Design review: a nanobody against an XRE family transcriptional regulator

Target, an XRE family transcriptional regulator (possibly one domain of it): MNKNKLVSKMKWFGDRNEDLAEAIGISPQRFSAKLNGTGGAEFTMSEIRAIKIRYNLTAEEVDEIFFCE
Starting nanobody, numbered sequentially from its first residue: QVQLVETGGGLVQAGGSLRLSCAASGSVSRIYNMGWFRQAPGKEREFVATIRWSNDRTYYADSVKGRFTISRDNGKNMVYLQMHSLKPEDTAIYYCAALLPLPTNPDIHETYWGQGTQVTVSS

Predicted complex (target, then binder):
């Protein structure tokens, strides 16, 4: 997962960690762990879909954010 | 739906300052954010700064925080990027951008782009 690309989308849409965490149905602490890869934490497929819908991500953007690096 | 026109790009020496301007026209009443992205040669376009239209809250990329300031002209659909302490790595095409809801589905927001203005920072 490319943290910088996700954080840039969040900033462009005006979301803080707690805003996106709420939108995808997880705690801010759980979101931070997934964002930073703490303990191997990763976003689930359902969470990735929710982010895709919220930001209207293209297939290329989904690949670049979540499936590259 | 909106037209975005950037001005203010140019050549400046490292450590210098530059101010970019962007004018929005068209369906401007529905603007959610305006801001700036940039694209250096051979690199992907990256987020620089944005200002939320409703409350003037600003957000910056970490690479520019403390050096760049985004602002808007109240009552005019203008946004400005004041750049200080410019570095050669700031060299890029700078794009004005606006985030608006789609007319057919207001839950979906799309980004509209300007044509870009070149900023070149010489060492």
């Amino acid at each position: 997962m490319n943290k910088n690309k996700l954080v840039s989308k969040m900033k462009w849409f005006g979301d803080r960690n707690e805003d996106l965490a709420e939108a995808i149905g997880i705690s801010p602490q759980r979101f931070s762990a997934k964002l930073n890869g703490t303990g191997g934490a990763e976003f689930t497929m359902s969470e990735i879909r929710a982010i895709k819908i919220r930001y209207n991500l293209t297939a290329e953007e989904v690949d670049e954010i979540f499936f590259c690096e | 739906q909106v037209q975005l026109v950037e001005t203010g790009g140019g050549l400046v020496q490292a450590g210098g300052s530059l101010r970019l301007s962007c004018a929005a026209s068209g369906s401007v009443s529905r603007i959610y954010n305006m801001g700036w992205f940039r694209q250096a040669p051979g690199k992907e376009r990256e987020f620089v700064a944005t200002i939320r239209w409703s409350n003037d809250r600003t957000y910056y990329a970490d690479s520019v925080k403390g050096r760049f300031t985004i602002s808007r002209d109240n009552g005019k659909n203008m946004v400005y990027l004041q750049m200080h302490s410019l570095k050669p790595e700031d060299t890029a095409i700078y794009y004005c951008a606006a985030l608006l809801p789609l007319p057919t589905n207001p839950d979906i927001h799309e980004t509209y782009w300007g044509q870009g203005t070149q900023v070149t920072v010489s060492s």

Every structure and binding effect described here is computed; nothing has been measured.

The first variant carries p.Ala98Tyr, in CDR3 of the binder. The modelled interaction gets weaker, so the starting design remains the running best. Ala98 only grazes the target's Trp12, and Tyr98 does no more than that despite its much larger side chain. The contacts do not explain the loss; the added bulk may simply be hard to accommodate.

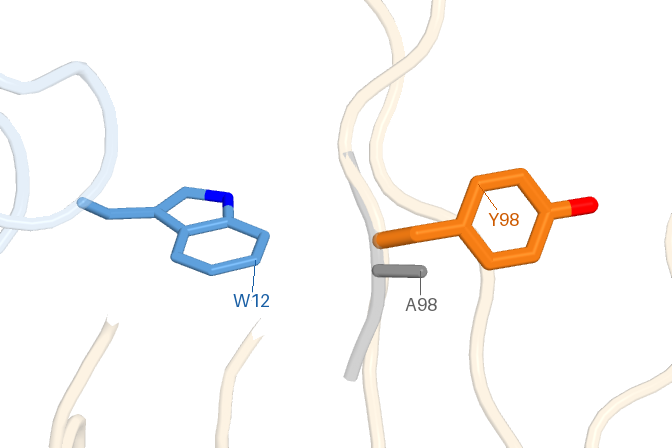
Binder mutation p.Ala98Tyr near target Trp12, with the old side chain in gray, the new one in orange and the target residue in blue. Only one of the repeated predictions is pictured each time, with dashes for its possible hydrogen bonds; the text counts only contacts that most of the models share.

Next comes p.Ile108Ser, also in CDR3. The predicted interaction weakens, and the starting design is kept. Ile108 packs against target Asn56, whereas Ser108 makes only a slight contact with target Ile53. Elsewhere, binder His109 gains packing on target Phe13, but Arg52 loses its hydrogen bond to the backbone of that same residue. Serine is probably too small to fill the space isoleucine occupies.

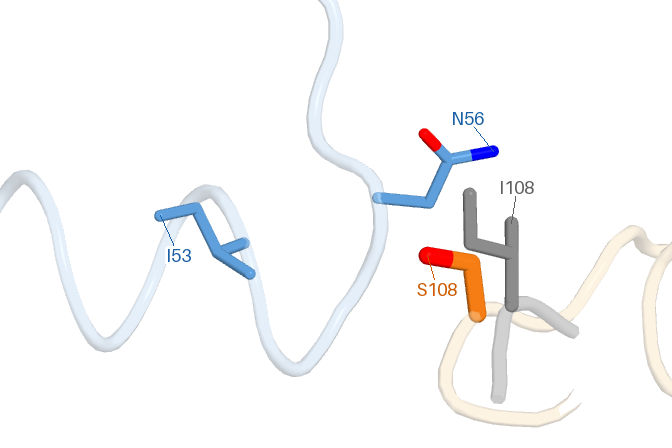
Binder mutation p.Ile108Ser, shown with target Ile53 and Asn56.

The following variant has p.Ala97Leu, one more CDR3 mutation. Here the modelled interaction gets far weaker, and the running best does not change. Both alanine and leucine pack on target Trp12, so the list of contacts gives no reason for so large a drop. A plausible inference is that leucine is too bulky for a spot that alanine fits.

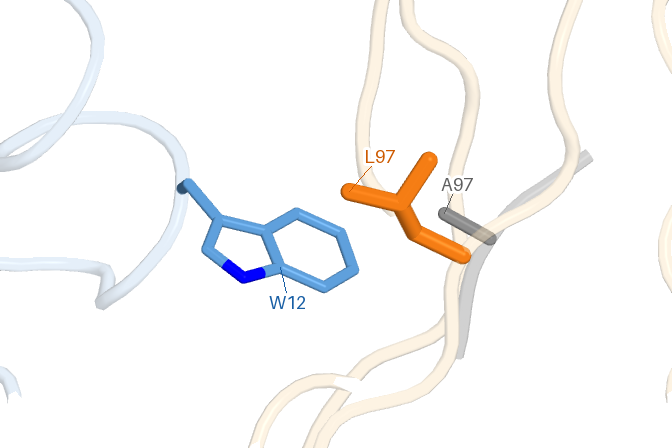
Binder mutation p.Ala97Leu beside target Trp12.

In CDR1, p.Gly35Tyr replaces a residue that has no side chain with a large aromatic one. The computed interaction becomes far weaker, and the mutation is dropped. Gly35 lies close to target Trp12 with only a light touch. For the variant, the model finds no placement it can trust, so its contacts cannot be read. There may be no room here for a side chain of this size.

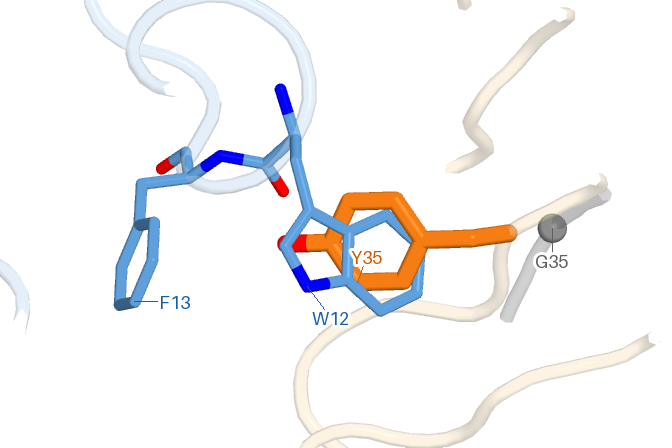
Binder mutation p.Gly35Tyr laid onto the earlier design's pose, with target Trp12 and Phe13.

Another CDR1 variant, p.Tyr32Ser, shortens an aromatic side chain to a small polar one. The modelled interaction stays about the same, and the starting design is retained. Tyr32 makes only a faint contact with target Phe13, and Ser32 has no lasting one. Asn33 also loses its packing on target Trp12, and Tyr59 its hydrogen bond to the backbone of target Gly14. Tyr32 seems to contribute little, which would make it cheap to replace.

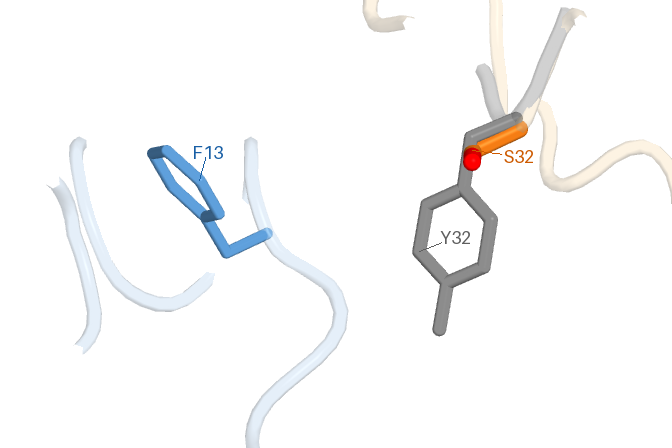
Binder mutation p.Tyr32Ser near target Phe13.

Then p.Gly35Arg/Arg52Lys/Arg57Lys changes CDR1 once and CDR2 twice. The predicted interaction is far weaker, and none of the three is carried forward. In the running best, Arg52 hydrogen-bonds to the backbone of target Phe13 and Gly14, while Arg57 sits near the like-charged target Arg16. The variant has no dependable modelled pose, so the mutations cannot be told apart. A long, charged side chain in place of Gly35 may be part of the problem.

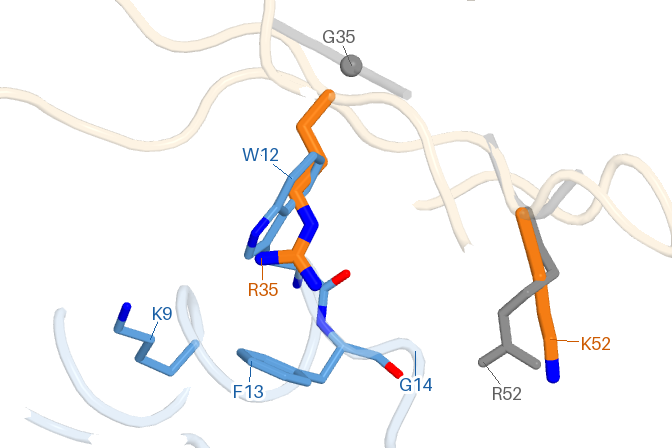
Binder mutations p.Gly35Arg and p.Arg52Lys laid onto the earlier design's pose, with target Lys9, Trp12, Phe13 and Gly14.

Position 108 in CDR3 is revisited with p.Ile108Phe. The modelled interaction gets weaker again, leaving the running best in place. Phe108 packs on target Ile53 rather than on Asn56, where Ile108 rests. It stays nonpolar and still finds a partner, so polarity is not the issue; its larger, flat ring may fit this spot less well.

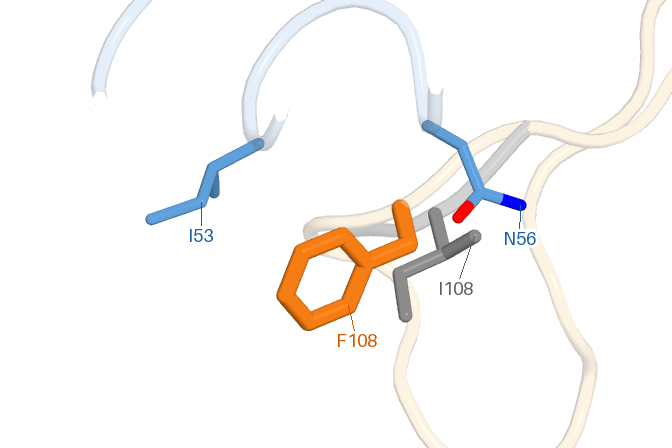
Binder mutation p.Ile108Phe, shown with target Ile53 and Asn56.

In CDR2, p.Tyr59Lys exchanges an aromatic side chain for a flexible, positively charged one. The interaction is predicted to be far weaker, and Tyr59 is kept. Tyr59 packs on target Lys11 and Gly14 and hydrogen-bonds to the backbone of Gly14. No reliable pose emerges for Lys59. The likely cost is the aromatic ring, which lysine cannot replace.

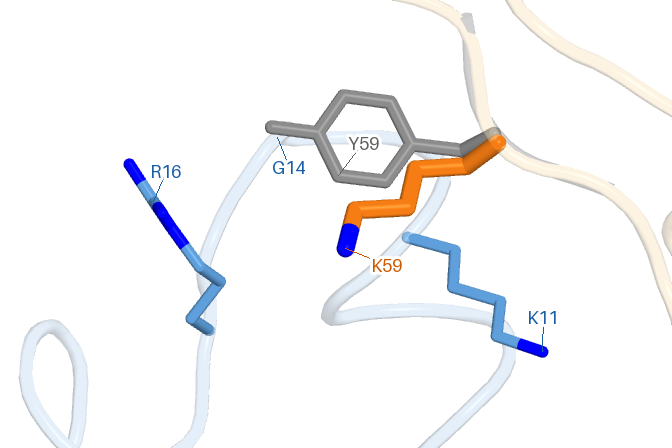
Binder mutation p.Tyr59Lys laid onto the earlier design's pose, with target Lys11, Gly14 and Arg16.

The next variant combines p.Tyr32Asp/Tyr59Arg/Ile108Leu, one mutation in each CDR. Its modelled interaction is far weaker, and the starting design still leads. The model offers no trustworthy pose, so the three effects cannot be separated. Loss of the ring at position 59 is a reasonable suspect, since Tyr59 packs on target Lys11 and Gly14.

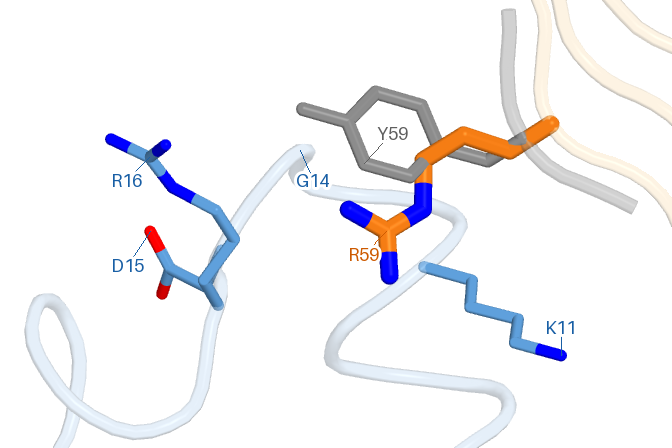
Binder mutation p.Tyr59Arg, shown with target Lys11, Gly14, Asp15 and Arg16.

With p.Tyr32Phe/Met34Trp/Arg52His, two mutations fall in CDR1 and one in CDR2. The computed interaction weakens, and the running best is unchanged. Phe32 touches target Phe13 as lightly as Tyr32 does, and Trp34 touches target Trp12 no more than Met34. His52 hydrogen-bonds to the backbone of target Lys11 and Gly14 and packs on Gly14, but gives up Arg52's bond to Phe13. These contacts do not settle which mutation does the harm.

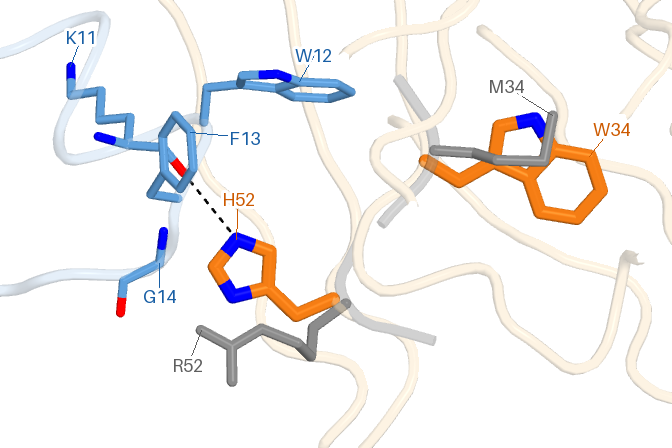
Binder mutations p.Arg52His and p.Met34Trp, shown with target Lys11, Trp12, Phe13 and Gly14.

The variant p.Gly35Phe/Thr50Tyr/Tyr59Gln spans CDR1 and CDR2. The modelled interaction gets far weaker, so all three are set aside. Thr50 packs on target Trp12 and Tyr59 on Lys11 and Gly14, but the variant has no confident placement to compare. Bulk at positions 35 and 50 and the missing ring at 59 could each contribute; the variant does not separate them.

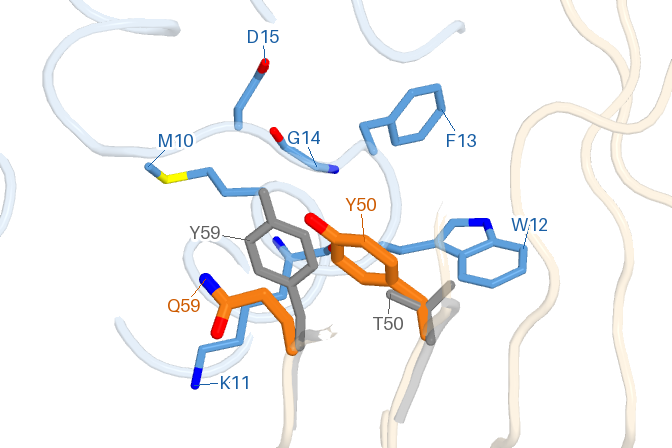
Binder mutations p.Thr50Tyr and p.Tyr59Gln laid onto the earlier design's pose, with target Met10, Lys11, Trp12, Phe13, Gly14 and Asp15.

At CDR1 position 32, p.Tyr32Arg now introduces a long, positively charged side chain. The predicted interaction gets stronger, and this variant becomes the running best. Where Tyr32 only brushes target Phe13, Arg32 hydrogen-bonds to its backbone. Asn33 loses its packing on target Trp12, and Arg52 its bond to the Phe13 backbone, so the gain comes with some exchange of contacts. Arginine probably helps because it is both long and polar enough to make that bond.

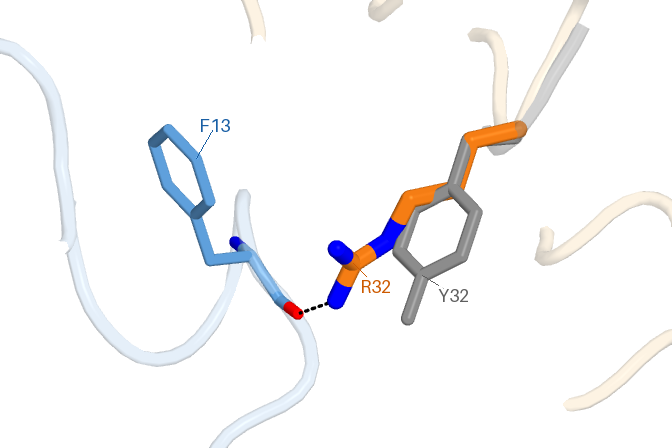
Binder mutation p.Tyr32Arg near target Phe13.

On this new background, p.Gly35Asn/Ala97Gly/Ile108Leu alters CDR1 once and CDR3 twice. The modelled interaction becomes far weaker, and the Arg32 design is kept. Ala97 packs on target Trp12 and Ile108 on Asn56; the variant's own contacts are unknown, because its pose is not reliable. No single mutation can be blamed, though a side chain at position 35 may again be poorly tolerated.

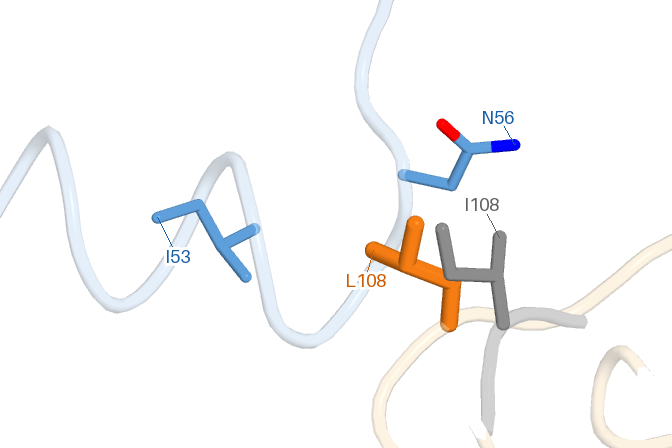
Binder mutation p.Ile108Leu, shown with target Ile53 and Asn56.

Position 35 is then tested alone with p.Gly35Val. The interaction is predicted to be far weaker, and Gly35 stays. Valine is much smaller than tyrosine and uncharged, yet the model again reaches no firm pose. This suggests that the position, close to target Trp12, has little room for any side chain.

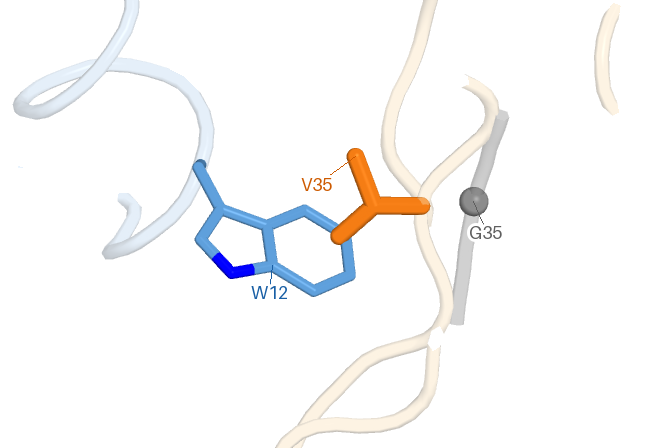
Binder mutation p.Gly35Val laid onto the earlier design's pose, with target Trp12.

Next door in CDR1, p.Asn33Met replaces a polar side chain with a flexible nonpolar one. The modelled interaction gets stronger, and Met33 joins Arg32 in the running best. Asn33 hydrogen-bonds to the backbone of target Trp12; Met33 gives that up and packs on Trp12, Phe13 and Gly14 instead. Arg52 also gains a hydrogen bond to the Gly14 backbone. A nonpolar side chain plausibly suits the two aromatic target residues better.

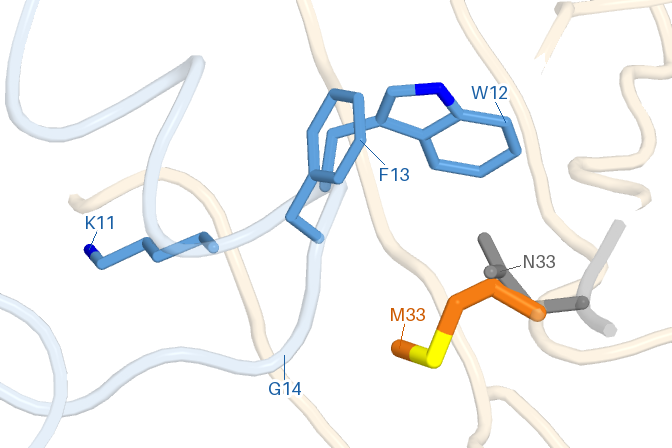
Binder mutation p.Asn33Met, shown with target Lys11, Trp12, Phe13 and Gly14.

Back in CDR2, p.Tyr59His keeps an aromatic ring but makes it smaller and more polar. The predicted interaction weakens, and Tyr59 remains. His59 still packs on target Lys11 but loses both the packing on Gly14 and the hydrogen bond to its backbone. Met33 also loses its contact with Phe13. The smaller ring probably covers less of the target.

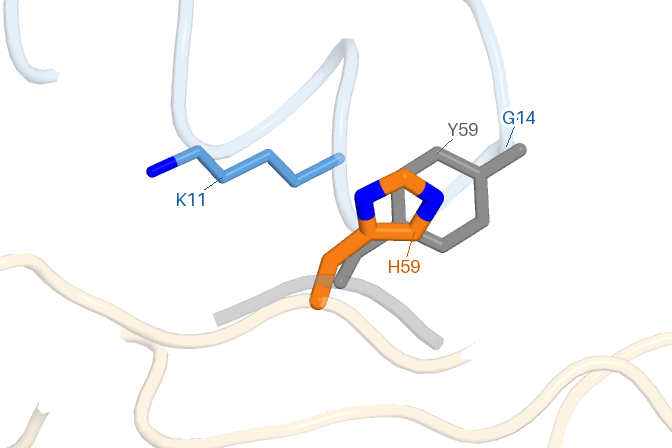
Binder mutation p.Tyr59His, shown with target Lys11 and Gly14.

The variant p.Arg52Lys/Ala98Ser/Leu99Ile makes three conservative changes in CDR2 and CDR3. Even so, the modelled interaction gets far weaker, and the running best holds. Lys52 only skims target Gly14, where Arg52 hydrogen-bonds to the backbone. Ser98 touches Trp12 as faintly as Ala98, Ile99 packs on Trp12 and Phe13 as Leu99 does, and Ile108 loses Asn56. The loss of Arg52's bond may matter, but the mutations are not isolated.

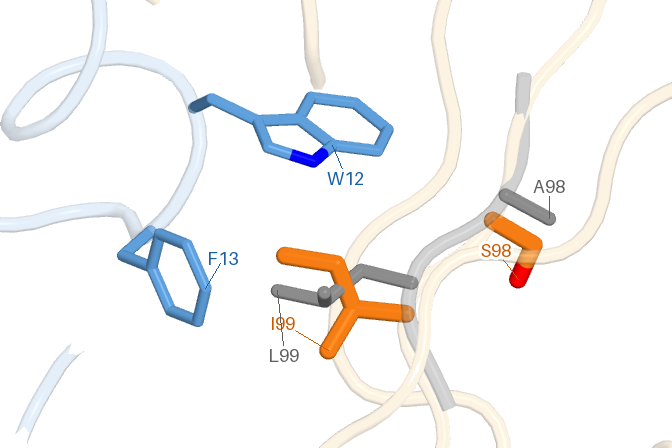
Binder mutations p.Leu99Ile and p.Ala98Ser, shown with target Trp12 and Phe13.

A single CDR3 mutation, p.Leu99Lys, swaps a nonpolar side chain for a charged one. The computed interaction is far weaker, and Leu99 is retained. Lys99 still packs on target Trp12 and Phe13, but Met33 loses its packing on Phe13 and Gly14. A positive charge is probably a poor match for this largely nonpolar, aromatic surface.

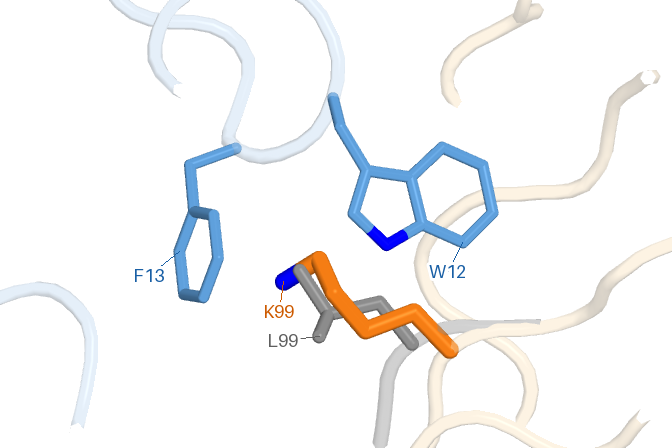
Binder mutation p.Leu99Lys, shown with target Trp12 and Phe13.

Finally, p.Val28Thr/Arg57Asp/Tyr59Phe changes CDR1 once and CDR2 twice. The modelled interaction gets stronger, and all three mutations enter the running best. Asp57 forms a salt bridge with target Arg16, which Arg57 faced with a like charge. Phe59 loses the hydrogen bond to the Gly14 backbone but packs on Lys11, Gly14 and Arg16. Residue 28 has no steady contact before or after. The charge reversal is a likely contributor, though the three are not tested separately.

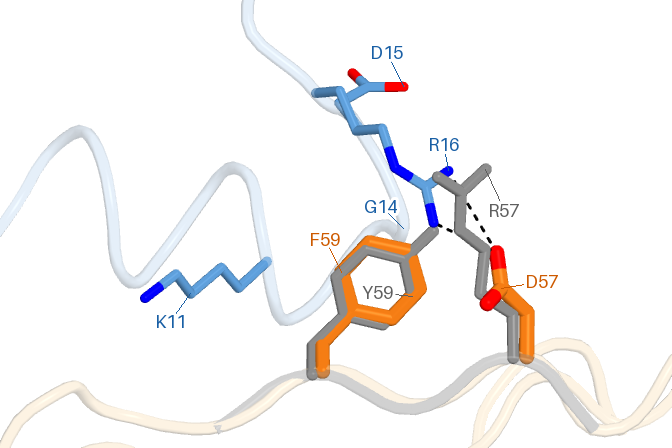
Binder mutations p.Tyr59Phe and p.Arg57Asp, shown with target Lys11, Gly14, Asp15 and Arg16.

This last variant is the overall best, with a predicted interaction far stronger than the starting design's. It carries p.Val28Thr/Tyr32Arg/Asn33Met/Arg57Asp/Tyr59Phe.

Final nanobody: QVQLVETGGGLVQAGGSLRLSCAASGSTSRIRMMGWFRQAPGKEREFVATIRWSNDDTFYADSVKGRFTISRDNGKNMVYLQMHSLKPEDTAIYYCAALLPLPTNPDIHETYWGQGTQVTVSS

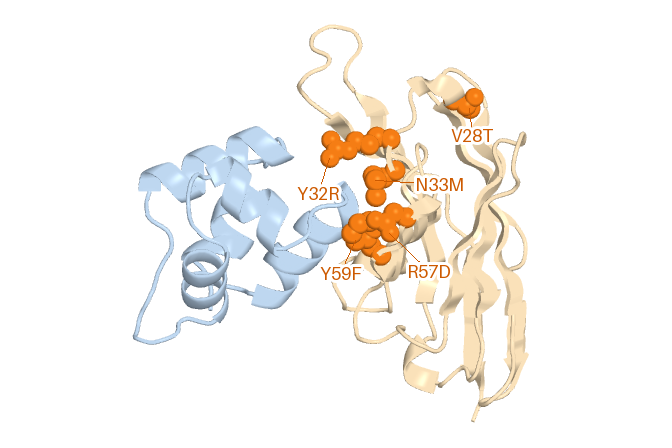
The whole final complex, with the target in pale blue, the binder in pale orange and the side chains that differ from the start as orange spheres.

The predictions favor a binder that surrounds target Trp12 and Phe13 with nonpolar side chains and meets the charged residues nearby with opposite charge. Met33 and Leu99 cover both aromatic residues; lysine at 99 is strongly disfavored. Ala97 packs on Trp12, and leucine there is too costly. Gly35 should stay glycine: tyrosine and valine each fail alone, and every combination that fills the position fares badly too. Position 59 wants a large aromatic ring. Histidine is weaker, lysine far weaker, and phenylalanine appears in the best design, though only alongside other mutations. Position 32 tolerates serine but gains from arginine, which bonds to the Phe13 backbone. At position 57, aspartate pairs with target Arg16 and looks better than a positive charge, with the same caution about combined mutations. Ile108 is preferred over serine or phenylalanine; leucine is tried only in combinations. Arg52 is best left alone, since its replacements appear only in weaker, mixed variants. Among the unchanged framework residues, Glu44 and Asp62 form salt bridges with target Lys5 and Lys11, and Phe37 and Phe47 pack on Trp12, so they are sensible to preserve.